The binder covers a helical surface of a DUF2524 family protein from Bacillaceae, where exposed hydrophobic side chains lie among amides and acidic groups.

Target sequence: MTEHQSLRTFLDRAEQVIAYAKEQNDLYNRQEPQIDDVTYSTAQQQLEEAYIDLQKVSQSSNAQQREEIQRVVSQILDLQNDMIIDE

The starting design is a 73-residue minibinder that meets this surface with its first two helices and the loop between them.

Starting sequence: PLTRRQERRLRRLKRRVKRILRKYKGDPDAEDVQFRAFLLYRYLDAAEAAGSPGADAAFDEVEAAIDEIVAAQ

All structures here are predicted, and the binding outcomes are computed from them rather than measured. Each mutant is made from, and compared with, the best design so far, called the template.

## Mutant 1: E31Q

With E31Q, predicted binding appears enhanced. On the binder's second helix, glutamate and glutamine both hydrogen-bond to target Q70 and S74 and rest against L77. The contacts do not explain the gain, though shedding a negative charge may suit this acidic target. The replacement is carried forward.

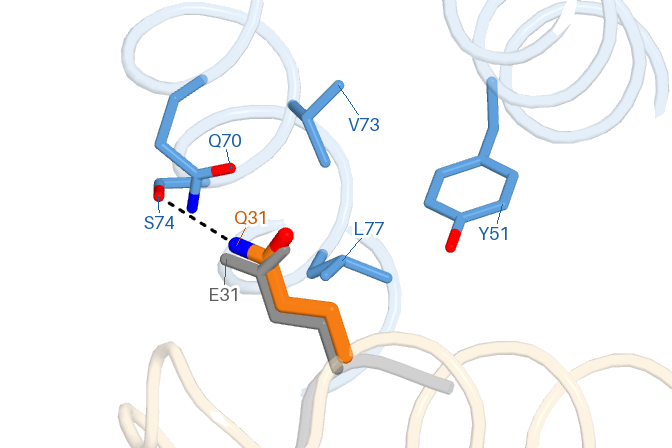
E31Q beside target Q70, S74 and L77, with the old side chain gray, the new one orange and target residues blue. The close-ups each come from a single predicted structure, whose polar contacts are dashed; the description keeps to bonds found in a majority of the models.

## Mutant 2: F38Y

The calculations indicate that F38Y is roughly neutral toward complex formation. Binder F38, on the second helix, lies against target Q44, Q80 and I84. Tyrosine trades Q44 for packing and a hydrogen bond with E48, while binder F35 exchanges target I52 for Q80. These shifts may offset one another, and the template stands.

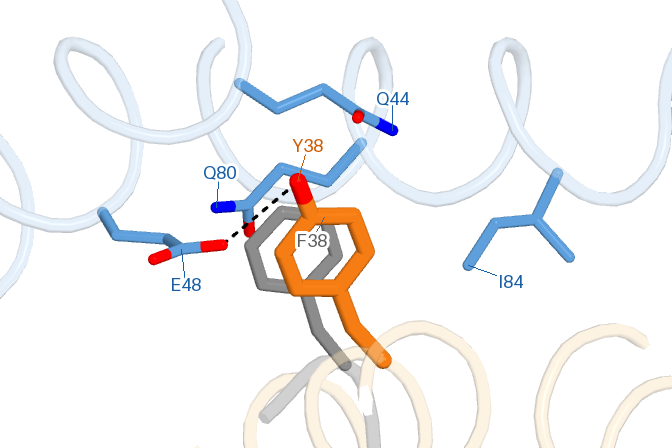
F38Y among target Q44, E48, Q80 and I84.

## Mutant 3: F38S

F38S is predicted to be an affinity-enhancing replacement. Serine keeps the contact with target Q80 but gives up Q44 and I84. Lost packing does not itself explain a gain; possibly a small polar residue fits this partly polar patch more easily than a ring. S38 joins Q31 in the template.

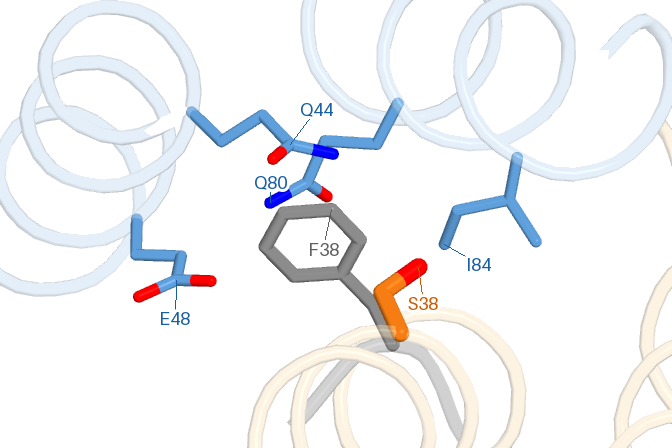
F38S among target Q44, E48, Q80 and I84.

## Mutant 4: K25Q

In the model, K25Q looks like a far worse binder than the template. K25, in the binder's loop, touches target N81 and forms a salt bridge with D82. Neutral glutamine cannot supply that charge pair, a plausible cause, but the mutant has no reliable placement on the target from which to read contacts. It is discarded.

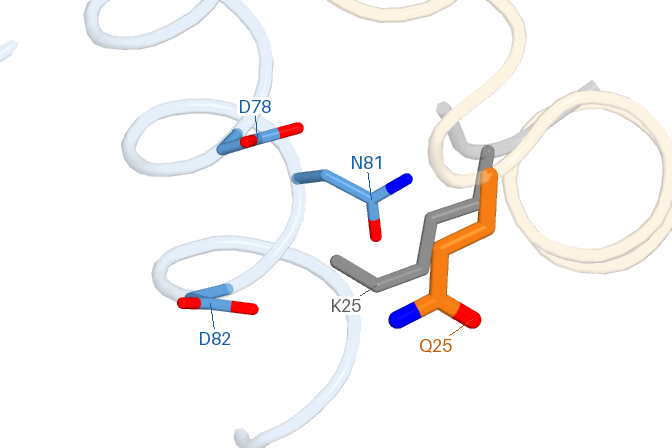
K25Q laid onto the template's pose, near target D78, N81 and D82.

## Mutant 5: R22P and S38Y

In the presence of R22P and S38Y, computed binding appears greatly diminished. R22, on the binder's first helix, leans on target I85, whereas proline makes no lasting contact and may distort the helix. Tyrosine adds target E48 and I84 to serine's contact with Q80. Target N81 also loses its hydrogen bond to the backbone of binder L21 and its packing with K25. Neither replacement can be blamed alone, and neither is kept.

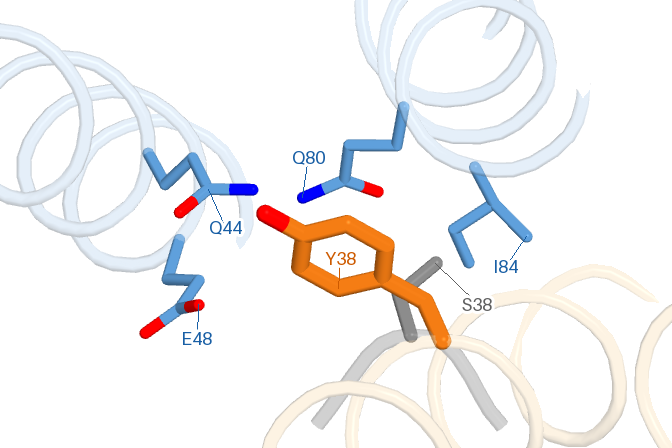
S38Y with target Q44, E48, Q80 and I84.

## Mutant 6: D32F

The calculations indicate that D32F strongly disfavors complex formation. Binder D32, early in the second helix, only grazes target Y51, yet with phenylalanine no dependable complex emerges. So slight a contact does not explain the loss; the aspartate may stabilize the start of its helix, or the ring may not fit. D32 stays.

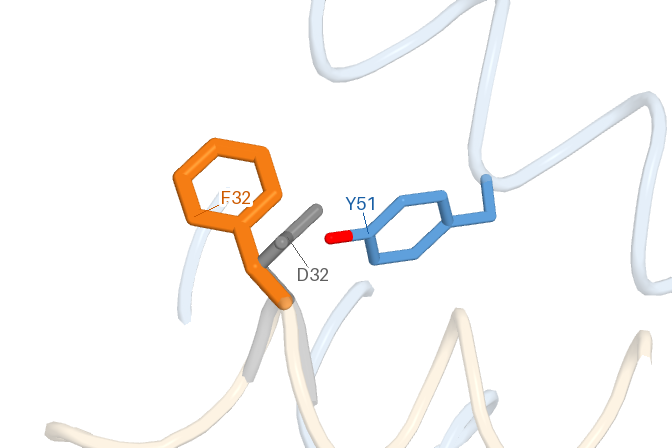
D32F superimposed on the template's pose, beside target Y51.

## Mutant 7: E7R

E7R is modelled as an essentially affinity-neutral replacement. Neither side chain at this first-helix position steadily reaches the target. Elsewhere, target E87 loses both a hydrogen bond with binder Y41 and its closeness to the like charge of binder D45, effects that may cancel. The template is unchanged.

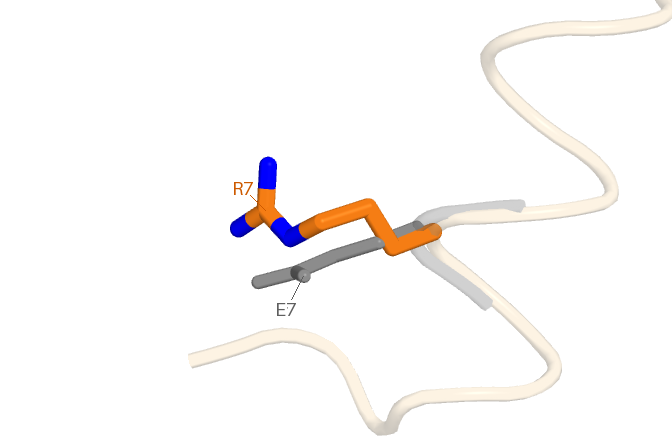
E7R, with no target residue close enough to draw.

## Mutant 8: Q31R

Q31R looks like a worse binder than the template in the prediction. In this template, binder Q31 hydrogen-bonds to target Q70 and contacts L77; arginine does both and also bonds to S74. Target N81 gains a hydrogen bond with binder Q34 but loses its bond to the L21 backbone and its packing with K25. That rearrangement may outweigh the added bonds, and Q31 remains.

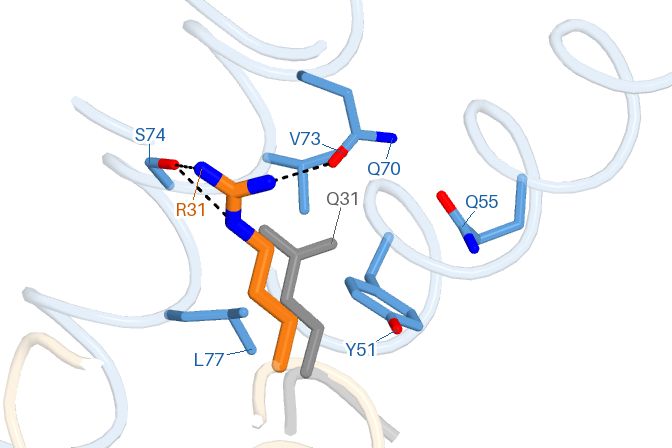
Q31R near target Y51, Q70, S74 and L77.

## Mutant 9: Q31L

With Q31L, modelled binding appears sharply diminished. Leucine still sits against target L77 but cannot hydrogen-bond to Q70. Contacts at target N81 shift as they do with arginine, with added packing from binder L21. The larger loss suggests that position 31 needs a polar group, and leucine is not adopted.

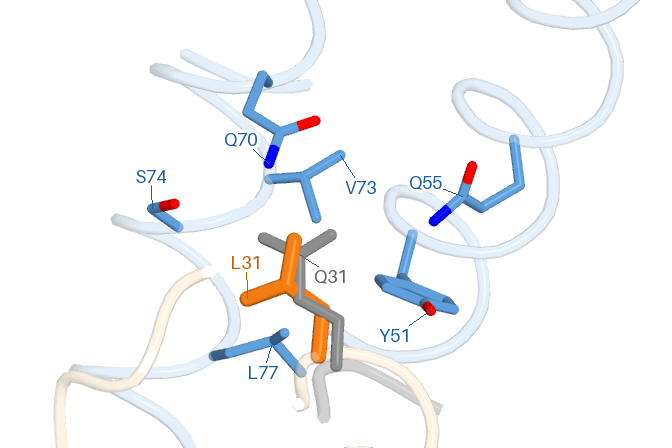
Q31L near target Y51, Q70, S74 and L77.

## Mutant 10: P53E

By calculation, P53E makes little difference to complex formation. The position lies on the binder's third helix, where neither residue has a persistent target contact, which probably explains the tolerance. Binder L21 picks up packing with target N81, without evident benefit. The template keeps proline.

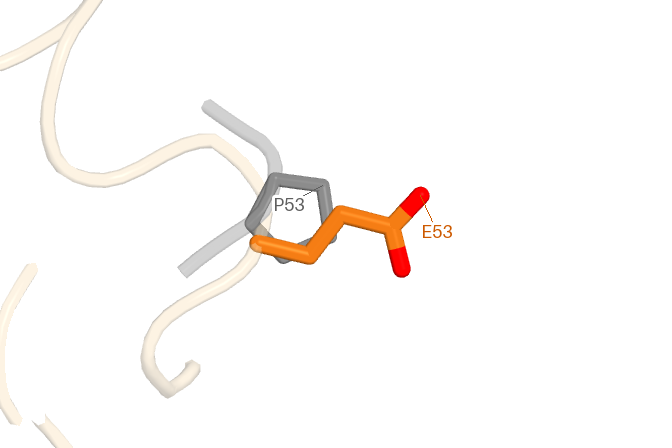
P53E, with no target residue within drawing distance.

## Mutant 11: K25R and F35Y

Together, K25R and F35Y are predicted to reduce affinity severely. Binder F35, on the second helix, nestles among target E48, Y51, I52 and L77; tyrosine retains only Y51 and L77, perhaps because its hydroxyl fits poorly. Arginine preserves the salt bridge to target D82 but not lysine's contact with N81. Binder L21 loses its backbone bond to N81, and binder R42 its contact with target Q44. This mutant cannot apportion the loss and is set aside.

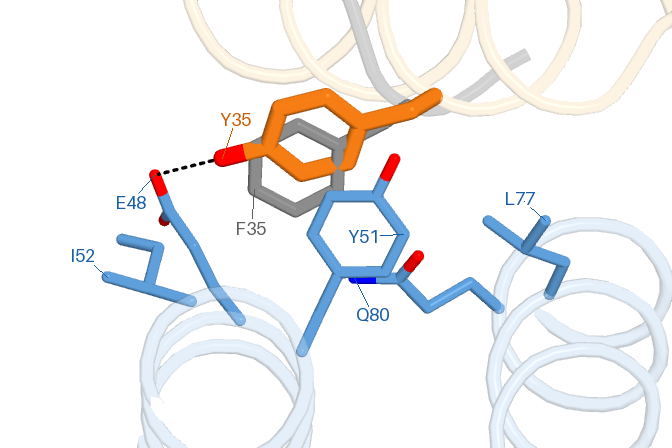
F35Y among target E48, Y51, I52, L77 and Q80.

## Mutant 12: K25R and A30K

The mutant with K25R and A30K looks like a better binder than the template in the model. Arginine keeps the salt bridge to target D82 and the contact with N81, and also lies along D78, hydrogen-bonding to its backbone. Binder L21 gains packing with N81. Loop position 30 makes no stable contact as either alanine or lysine, although positive charge may complement the acidic target. The contacts point to R25, but its effect is not isolated. Both replacements enter the template.

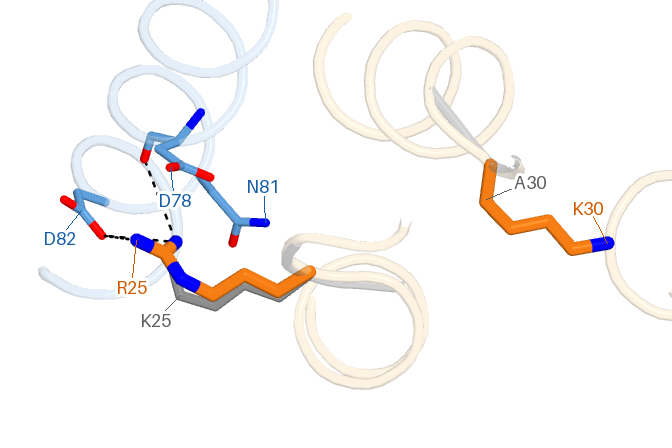
K25R and A30K with target D78, N81 and D82.

## Mutant 13: R25K and S38F

In the presence of R25K and S38F, predicted binding appears much weaker. Lysine holds target N81 and D82 but lets go of D78, while phenylalanine extends beyond Q80 to Q44, E48 and I84. Both reverse earlier replacements, so either may contribute, and the broader packing does not rescue the pair. The template stands.

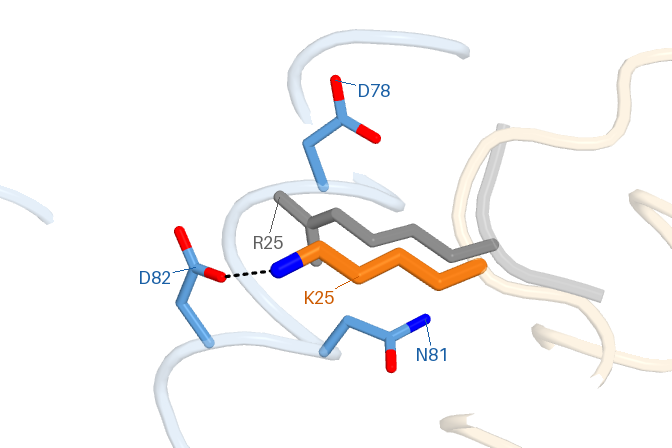
R25K beside target D78, N81 and D82.

## Mutant 14: R25T

The calculations indicate that R25T disfavors complex formation. Threonine hydrogen-bonds to target N81 but forfeits the D82 salt bridge and the D78 contacts, and binder L21 no longer packs against N81. As with glutamine, the likely shortcoming is the lack of a long, positively charged side chain. R25 is retained.

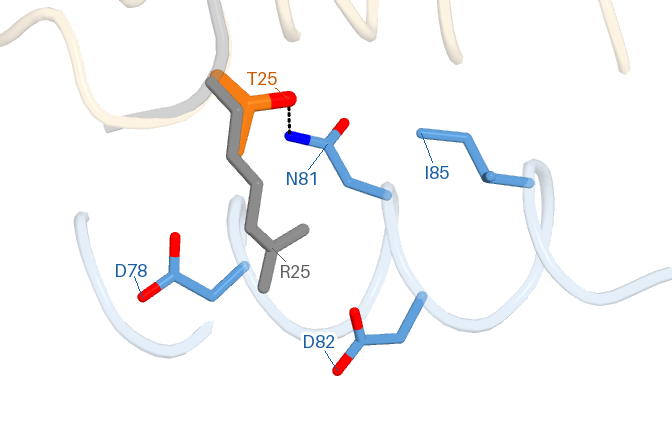
R25T beside target D78, N81, D82 and I85.

## Mutant 15: R25Y and S38Q

R25Y with S38Q is computed to be a strongly affinity-reducing combination. In the template, R25 engages target D78, N81 and D82, and S38 touches Q80. The mutant cannot be positioned with confidence, so its contacts are unknown. Lost charge at 25 is a plausible cause, but added bulk at 38 may also matter. Neither is kept.

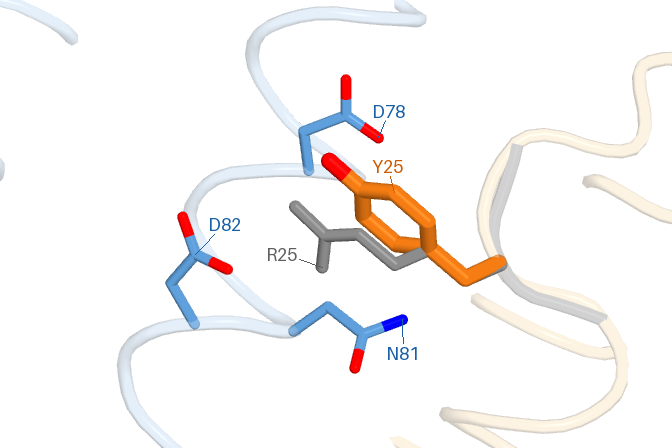
R25Y overlaid on the template's pose, near target D78, N81 and D82.

## Mutant 16: Q34M and F35H

As modelled, the mutant with Q34M and F35H looks like a much poorer binder than the template. On the second helix, position 34 switches from target L77 to N81. Histidine keeps target E48, Y51 and L77 and hydrogen-bonds to E48, but loses I52. Binder R42 gives up its packing and salt bridge with E48 while bonding to target Q45, and binder S38 leaves Q80. Histidine may compete with R42 for E48, though the two replacements are not separated. Both are dropped.

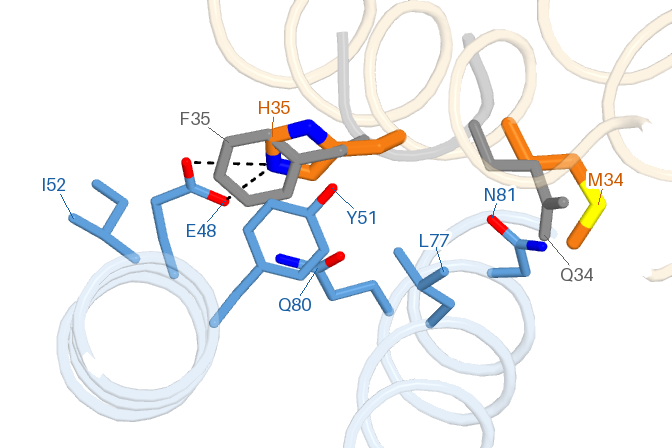
Q34M and F35H with target E48, Y51, I52, L77 and N81.

## Mutant 17: R42H

With R42H, predicted binding appears diminished. Binder R42, on the second helix, lies across target Q44 and E48 and forms a salt bridge with the latter. Histidine still touches Q44 but offers E48 only a hydrogen bond. Being shorter and mostly uncharged, it probably cannot substitute for the ion pair, and R42 stays.

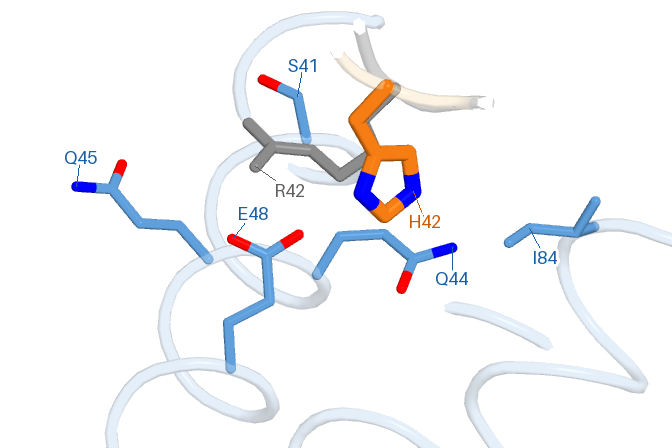
R42H near target S41, Q44, Q45 and E48.

## The final design and what the target wants

The best design overall is mutant 12, which carries K25R, A30K, E31Q and F38S. It is predicted to bind far better than the starting design, with a confidently modelled interface.

Final sequence: PLTRRQERRLRRLKRRVKRILRKYRGDPDKQDVQFRASLLYRYLDAAEAAGSPGADAAFDEVEAAIDEIVAAQ

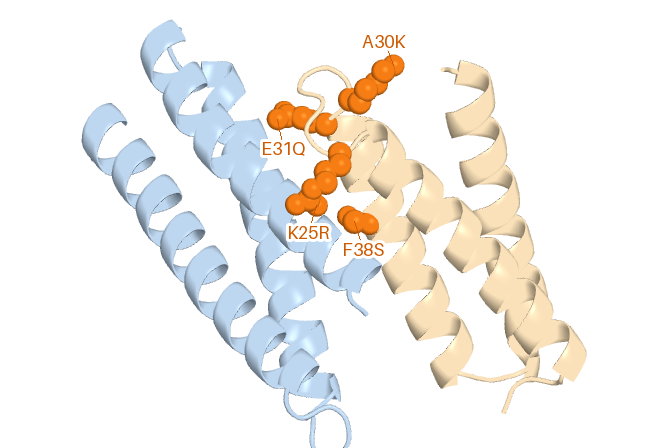
The final complex, with the target pale blue, the binder pale orange and side chains that differ from the start as orange spheres.

The predictions favor hydrophobic packing flanked by positive charges. Binder F35 sits among target E48, Y51, I52 and L77, while binder K18, L21, R22 and Y41 cover target I84 and I85. Binder R42 pairs with target E48, and a long cationic residue at 25 pairs with D82; arginine, accompanied by K30, fares best there. At binder position 31 the preference is for a neutral amide that can bond to target Q70, and at 38 for small serine over an aromatic ring.

The predictions argue against uncharged residues at binder position 25, leucine or arginine at 31, phenylalanine at 32 and histidine at 42. More polar rings at 35 and proline at 22 also look best avoided, although these appear only alongside a second replacement.